# Fitting a nanobody to a helix-turn-helix regulator

How do you grip a surface where leucines and methionines lie among glutamates and arginines? Covering greasy side chains releases water favourably, but covering charges is costly unless they gain new partners. That is the problem posed by our target, a bacterial helix-turn-helix transcriptional regulator.

Target: MPPVNDSPPETVPLLDLSEVLDALSDETRRRILLRLMGADFCCSSFQDLGPKTRLTYHFARLQHSGLIRVTKSGRRRILSLRGEEVEDRFPGVLRSVLESMTDADAAPTREARPATEI

Starting nanobody: QVQLQQSGGGLVQAGGSLRLSCAASGRTSDIRYTGWFRQAPGKEREFVGGIDLRNGITTYADSVRGRFTISRDDAKATVYLQMNSLKPEDTAVYYCATAEEFGLRLRSENFDIWGQGTQVTVSS

Predicted structure:
Amino acid sequence: MPPVNDSPPETVPLLDLSEVLDALSDETRRRILLRLMGADFCCSSFQDLGPKTRLTYHFARLQHSGLIRVTKSGRRRILSLRGEEVEDRFPGVLRSVLESMTDADAAPTREARPATEI
Amino acid sequence: QVQLQQSGGGLVQAGGSLRLSCAASGRTSDIRYTGWFRQAPGKEREFVGGIDLRNGITTYADSVRGRFTISRDDAKATVYLQMNSLKPEDTAVYYCATAEEFGLRLRSENFDIWGQGTQVTVSS
Repeated sequence: MPPVNDSPPETVPLLDLSEVLDALSDETRRRILLRLMGADFCCSSFQDLGPKTRLTYHFARLQHSGLIRVTKSGRRRILSLRGEEVEDRFPGVLRSVLESMTDADAAPTREARPATEI
Repeated sequence: QVQLQQSGGGLVQAGGSLRLSCAASGRTSDIRYTGWFRQAPGKEREFVGGIDLRNGITTYADSVRGRFTISRDDAKATVYLQMNSLKPEDTAVYYCATAEEFGLRLRSENFDIWGQGTQVTVSS
């Protein structure tokens, strides 16, 4: 994963509420975030959520929005949730979205719903 | 108040299987998450896996994914950790722990009620 899409070092503030909300609009991205609540994971830990090419796109969208941090450990890329930073910047936004999903989703879906065209 | 009683564990050869149990008593309807953690000698306690009891979503550390499975029996207020294809590096004291509230991070410091721990030893 090239550093071109990385935010500035360490504690970079989130850039934009619209970017966060756009990233949260996709069910697969929300499921990725739910999993990251428990631990940090490498990219391959999410292959049950869709094809590798589609997941790579989702990880990039999540990283760009500031919802996750991607760091290298050896040759692996480790994803972690930037939960505290997002809650500090936009109180209640991430928490409310993810809390509401746990009511709506009892099992993984076979296919994520397509995003609406803008 | 919630109390956790762990059972299972013991000595097994590499490649073997064990199932750990974490039975909750008391106000068990207040439990949102059950997590499994382990601590090897000289190491920090690490997350193994967990289950959100509201929606059933399970999460696993990379080191155990595909080998360990979390399940539950709601009638018995019990969560299980099925450990297959055990390796010597899985040797540790295993703990279950519970949390009552939704949280964005499910780290050990976010769990207030802990089981007593059970030793798992995997010999080569």

All structures and binding effects here are computed by a model, not measured. Numbering runs sequentially along each chain, with no antibody scheme. Mutations always belong to the binder, and each mutant is built on, and compared with, the current lead.

## The binding loops and the target's helices

Q: The starting binder has no reliable placement, so CDR1's Y33, CDR2's N55 and CDR3's S108 have no known partners. Does Y33→N + N55→I + S108→E favour binding or disfavour it?

A: Disfavours it, the model predicts. The mutant cannot be placed reliably either, so contacts offer no explanation. We keep the starting design.

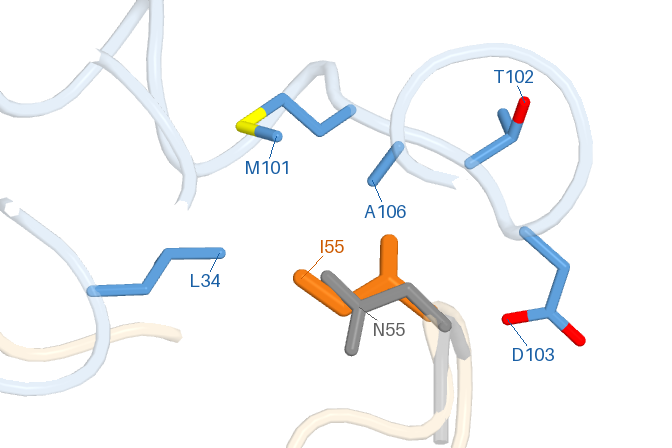
N55→I near target L34, M101 and T102, with the old binder laid onto the new pose; old side chains are gray, new ones orange and target residues blue. Here and below, any dashes link polar atoms that lie close in one sampled model; the text follows the consensus of the predictions, so the two can differ.

Q: CDR3's L104 likewise has no known partner. Plainly, does L104→V help or harm?

A: Neither, really, by prediction. Valine does settle against target G83, E87, L94 and R95, but may be too small to profit much. The lead stays.

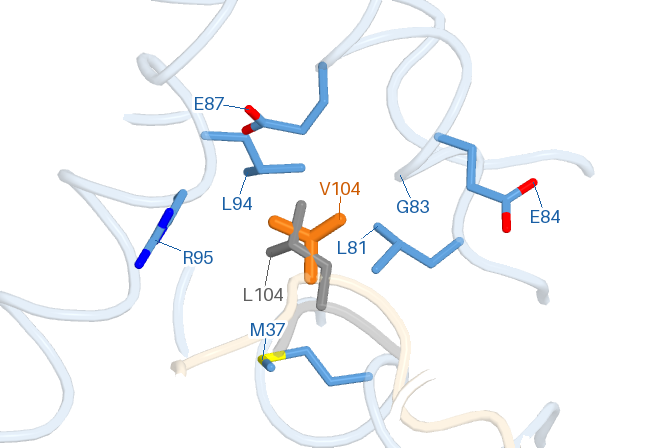
L104→V with target G83, E87, L94 and R95.

Q: What is your view of L104→Y, at that same unplaced leucine: does the binder stick better?

A: Yes, predicted binding improves, and this becomes the current lead. Tyrosine covers the residues valine reached, adds target L81, and hydrogen-bonds to E87 and the backbone of R95. A large ring with a polar tip probably suits this partly greasy, partly charged patch.

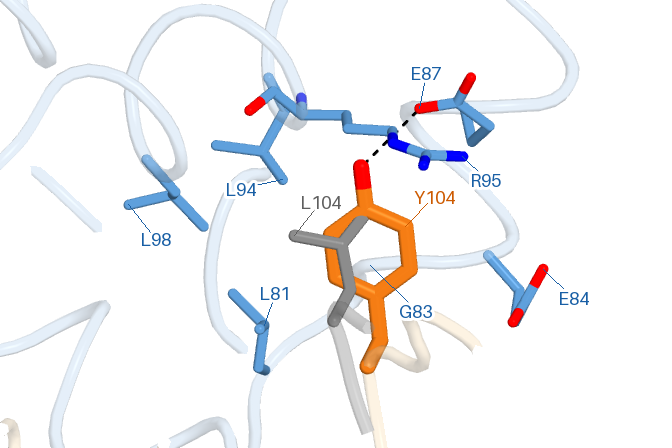
L104→Y with target L81, E87, L94 and R95.

## CDR2 and the target's L34 and E99

Q: In CDR2, R54 rests on target E99, and I57 on target L34 and A106. If we swap in R54→K + I57→V, does the binder hold on differently?

A: Yes, it is predicted to hold on better, and we carry both forward. K54 only grazes E99, while V57 meets L34 and T102. The binder shifts: its framework R65 reaches target R35, L106 lies against target M37, and R107 hydrogen-bonds to M37's backbone. The gain may come from this reseating, though neither mutation can be credited alone.

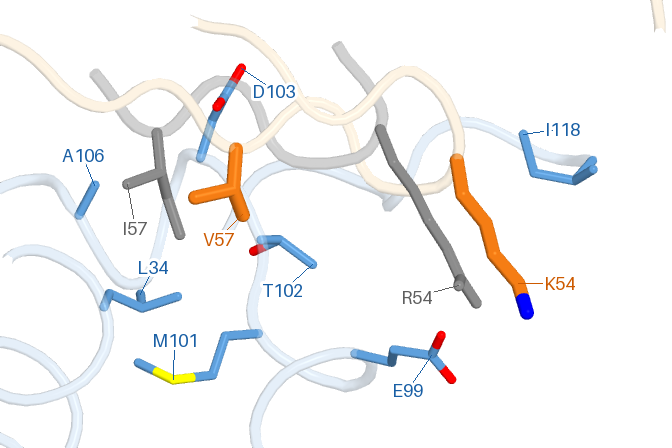
R54→K + I57→V with target L34, E99 and T102.

Q: CDR2's N55 hydrogen-bonds to the backbone of target E99 and M101. Would I regret ordering N55→R?

A: Probably; predicted binding gets worse. Arginine bonds to the backbone of target L98 and M101, and binder T59 reaches target G38. But binder L106 leaves M37, and R107 loses its bonds to the backbone of M37 and G38. In this setting, the longer side chain seems to be accommodated at CDR3's expense. We keep N55.

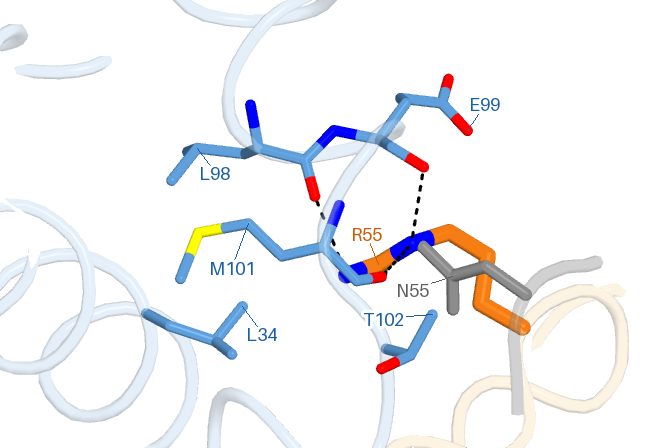
N55→R with target L98, E99 and M101.

Q: Binder G56 has no lasting contact, V57 touches target L34 and T102, and Y104 fills its patch, hydrogen-bonding to target E87 and R95. What does G56→N + V57→I + Y104→L do to predicted binding?

A: Decline. N56 brushes target D103 and I57 adds M101, but L104 gives up the hydrogen bonds and the contacts with L81, E84 and L98. Losing tyrosine is the likeliest cause, although the three mutations are not separated here. The lead stands.

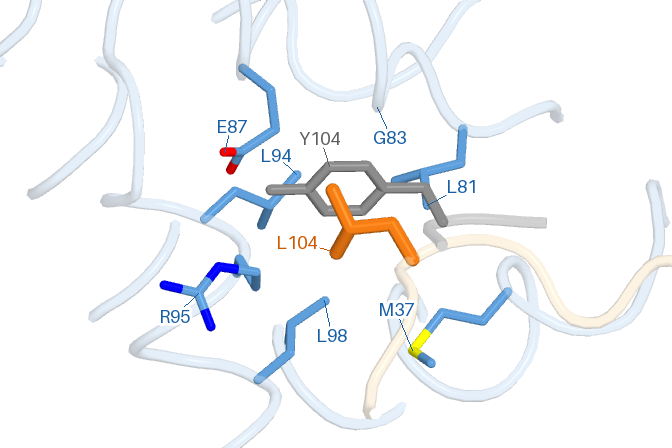
Y104→L with target L81, E87, R95 and L98.

## The loops around the target's M37 and E99

Q: In CDR3, F102 lies against target M37, R95 and E99. R105 and R107 form salt bridges with target D40, and R107 also touches A39 and bonds to the backbone of M37 and G38. Does F102→S + R105→S + R107→S favour binding?

A: It strongly disfavours predicted binding, and no reliable placement remains. Serine can replace neither an aromatic surface nor a positive charge, but we cannot tell which loss matters most. We discard the mutant.

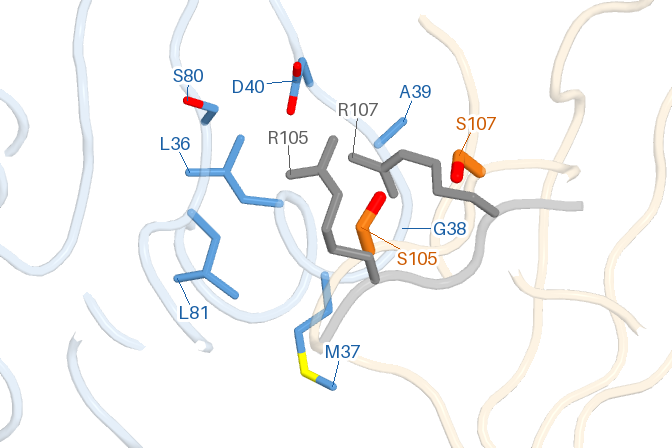
R105→S and R107→S with target M37, G38, A39 and D40.

Q: CDR1's Y33 just grazes target M37, and N55 bonds to the backbone of target E99 and M101. Tell me plainly, does Y33→S + N55→R help or harm?

A: Harms, and greatly, in the prediction, so the lead stays. S33 holds no contact, R55 bonds to target L98's backbone and touches E99, and binder L106 and R107 again lose their hold around M37. The drop exceeds that for N55→R alone, so Y33 may offer support that its faint contact does not reveal.

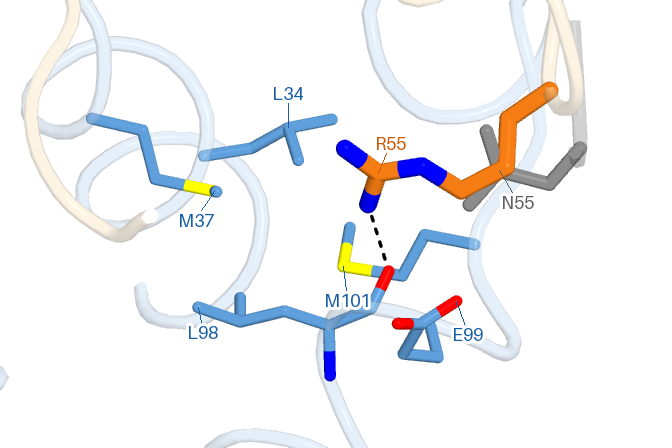
N55→R with target L98, E99 and M101.

Q: CDR2's D52 has no lasting partner. Would you say D52→N makes the binder stick better?

A: No, predicted binding stays roughly where it was, and the lead is unchanged. N52 brushes target E99, while binder R107 lets go of M37, G38 and A39. Removing a negative charge near a glutamate may offset that loss.

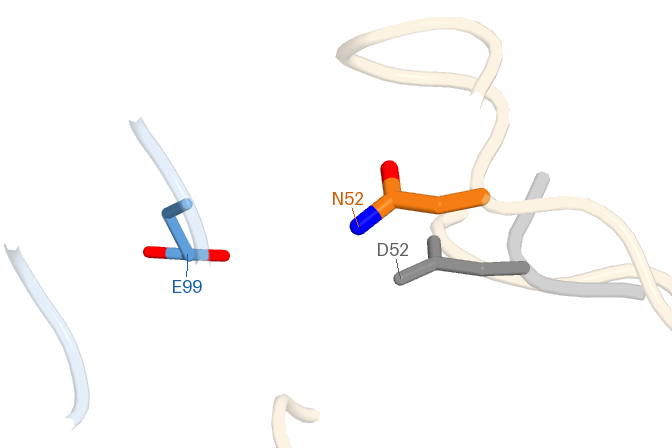
D52→N with target E99.

Q: CDR3's S108 has no lasting partner either. If we swap in S108→E, does the hold change?

A: Yes, the binder is predicted to lose hold, so we keep serine. E108 finds no partner, and neighbouring R107 loses its bond to target G38's backbone. Added negative charge may be unwelcome on this acid-rich face, but the contacts do not settle it.

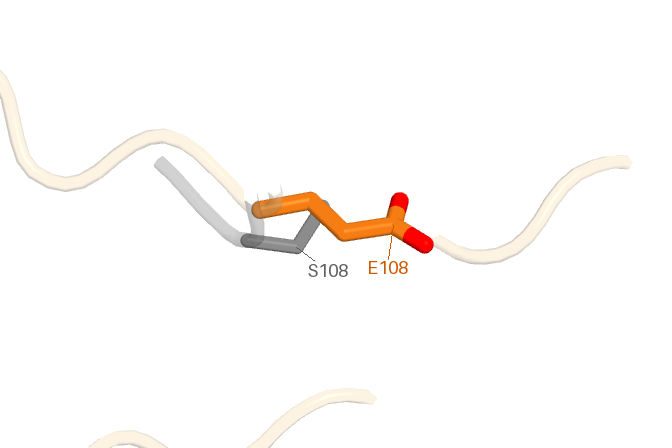
S108→E, with no target residue close enough to draw.

Q: Binder Y33 still grazes target M37, D52 is unpartnered, and N55 bonds to the backbone of target E99 and M101. Would I regret ordering Y33→S + D52→N + N55→R?

A: No, predicted binding improves greatly, and this becomes the current lead. The binder shifts again. S33 stays clear, N52 hydrogen-bonds to target E99, and R55 bonds to S100's backbone and lies against T102. Binder K54 settles on E99, V57 reaches M101, and T58's backbone bonds to D103, while R107 leaves A39.

Only D52→N separates this mutant from Y33→S + N55→R, yet alone it changed little. The likely lesson is cooperation: an amide can donate a hydrogen bond to E99 where an aspartate would repel it, and this seems to open a better seat for R55.

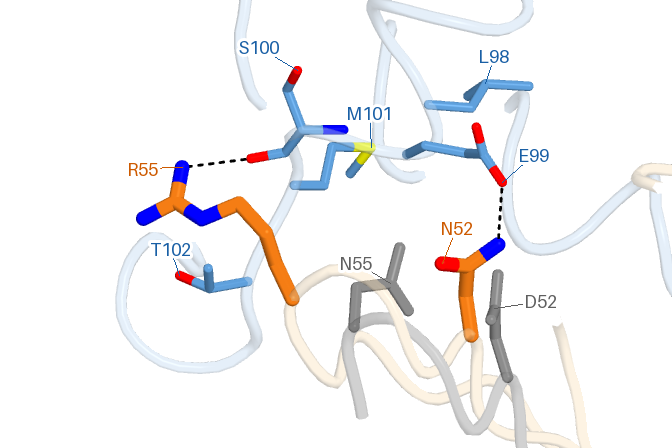
D52→N and N55→R with target E99, S100 and T102.

## The target's acidic side chains, from E87 to D103

Q: CDR1's R32 forms a salt bridge with target E99, though it sits near the like charge of R95. Binder G56 brushes target D103, and G103 brushes target M37. What is the predicted effect of R32→Q + G56→A + G103→S?

A: Decline. A56 and S103 keep their faint contacts, but Q32 only grazes R95 and E99. Binder N52 also loses E99, and T58 no longer rests against D103. The salt bridge may be worth its repulsive neighbour, though replacing the flexible glycines could also hurt. The lead stays.

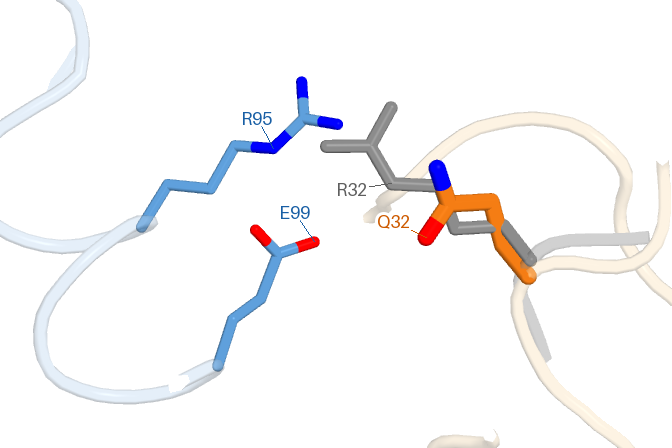
R32→Q with target R95 and E99.

Q: Y104 spans target L81, G83, E84, E87, L94, R95 and L98, with hydrogen bonds to E87 and R95's backbone. Does Y104→V favour binding or disfavour it?

A: Disfavours it heavily, by prediction, and the model can no longer place the binder with confidence. Valine lacks both the reach and the hydroxyl, which suggests that tyrosine anchors the interface. We keep it.

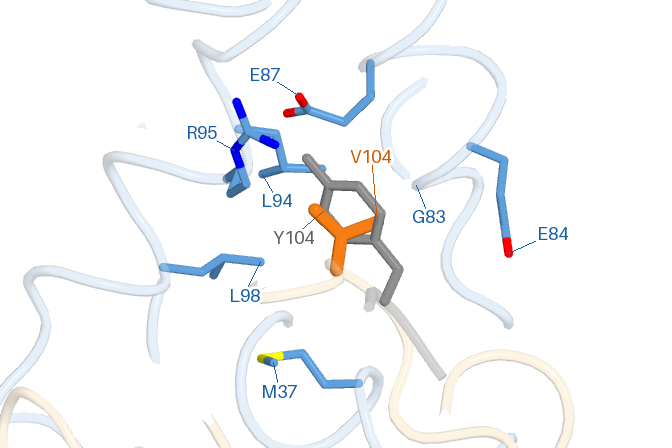
Y104→V with target E87, L94, R95 and L98.

Q: N52 hydrogen-bonds to target E99, while R107 now has no lasting contact. Plainly, does N52→D + R107→P help or harm?

A: Harms, with a large predicted loss and no dependable placement. Aspartate restores the unfavourable pairing of D52 with S33 and R55, and proline may distort CDR3. Either could be responsible, and we adopt neither.

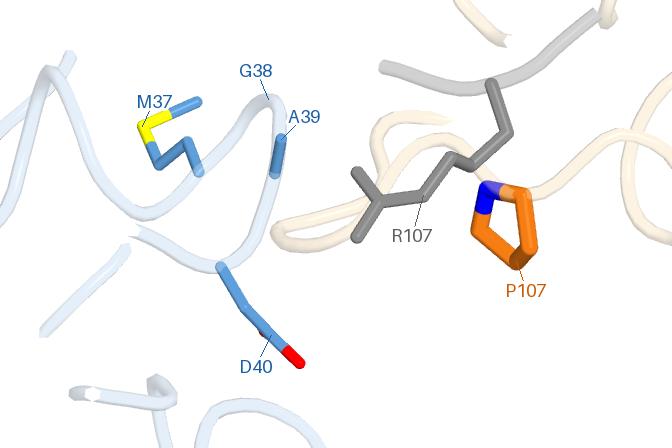
R107→P with target M37, G38, A39 and D40.

Q: CDR2's T58 rests on target D103, bonding through both backbone and side chain, and Y104 holds its patch around target E87 and L94. In your view, does T58→A + Y104→R make the binder stick better?

A: No, predicted binding is far worse, with no trustworthy placement, and the lead stays. Alanine removes a hydroxyl beside D103. Arginine might seem apt for E87, but it replaces a ring among leucines and brings positive charge toward R95. We cannot divide the blame.

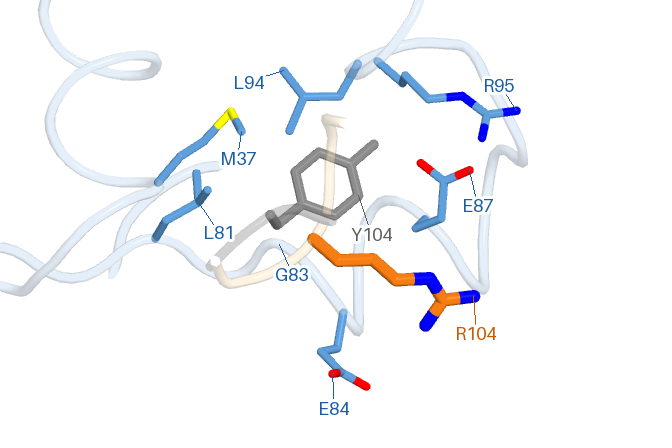
Y104→R with target L81, E87, L94 and R95.

## The whole interface

The best design carries Y33→S + D52→N + R54→K + N55→R + I57→V + L104→Y. It has a confident modelled interface and far better predicted binding than the start.

Final nanobody: QVQLQQSGGGLVQAGGSLRLSCAASGRTSDIRSTGWFRQAPGKEREFVGGINLKRGVTTYADSVRGRFTISRDDAKATVYLQMNSLKPEDTAVYYCATAEEFGYRLRSENFDIWGQGTQVTVSS

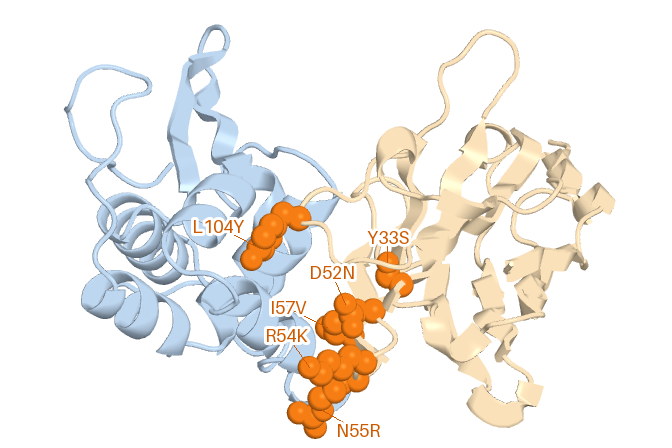
The final complex, with the target pale blue, the binder pale orange and side chains that differ from the start as orange spheres.

So what does this target want? Most clearly, the predictions favour tyrosine at binder position 104, offering a broad ring to the target's L81, L94 and L98 and hydrogen bonds to E87 and R95's backbone. Nearby, the binder's hydrophobic F102 and L106 cover target M37, although neither is tested alone.

Around target E99, they favour hydrogen-bond donors and positive charge: binder R32, N52 and K54. R55 pays off only in the combination with N52 and S33. The binder's V57 supplies a small greasy side chain for target L34 and M101, and T58 a hydroxyl for D103. Framework F47, D62 and R65 complete the modelled contact.

The predictions argue against smaller aliphatic residues at 104, glutamate at 108, aspartate at 52 alongside R55, and stripping CDR3 of its phenylalanine and arginines together. They also favour judging CDR2 mutations in combination, since a side chain's value there depends on its neighbours.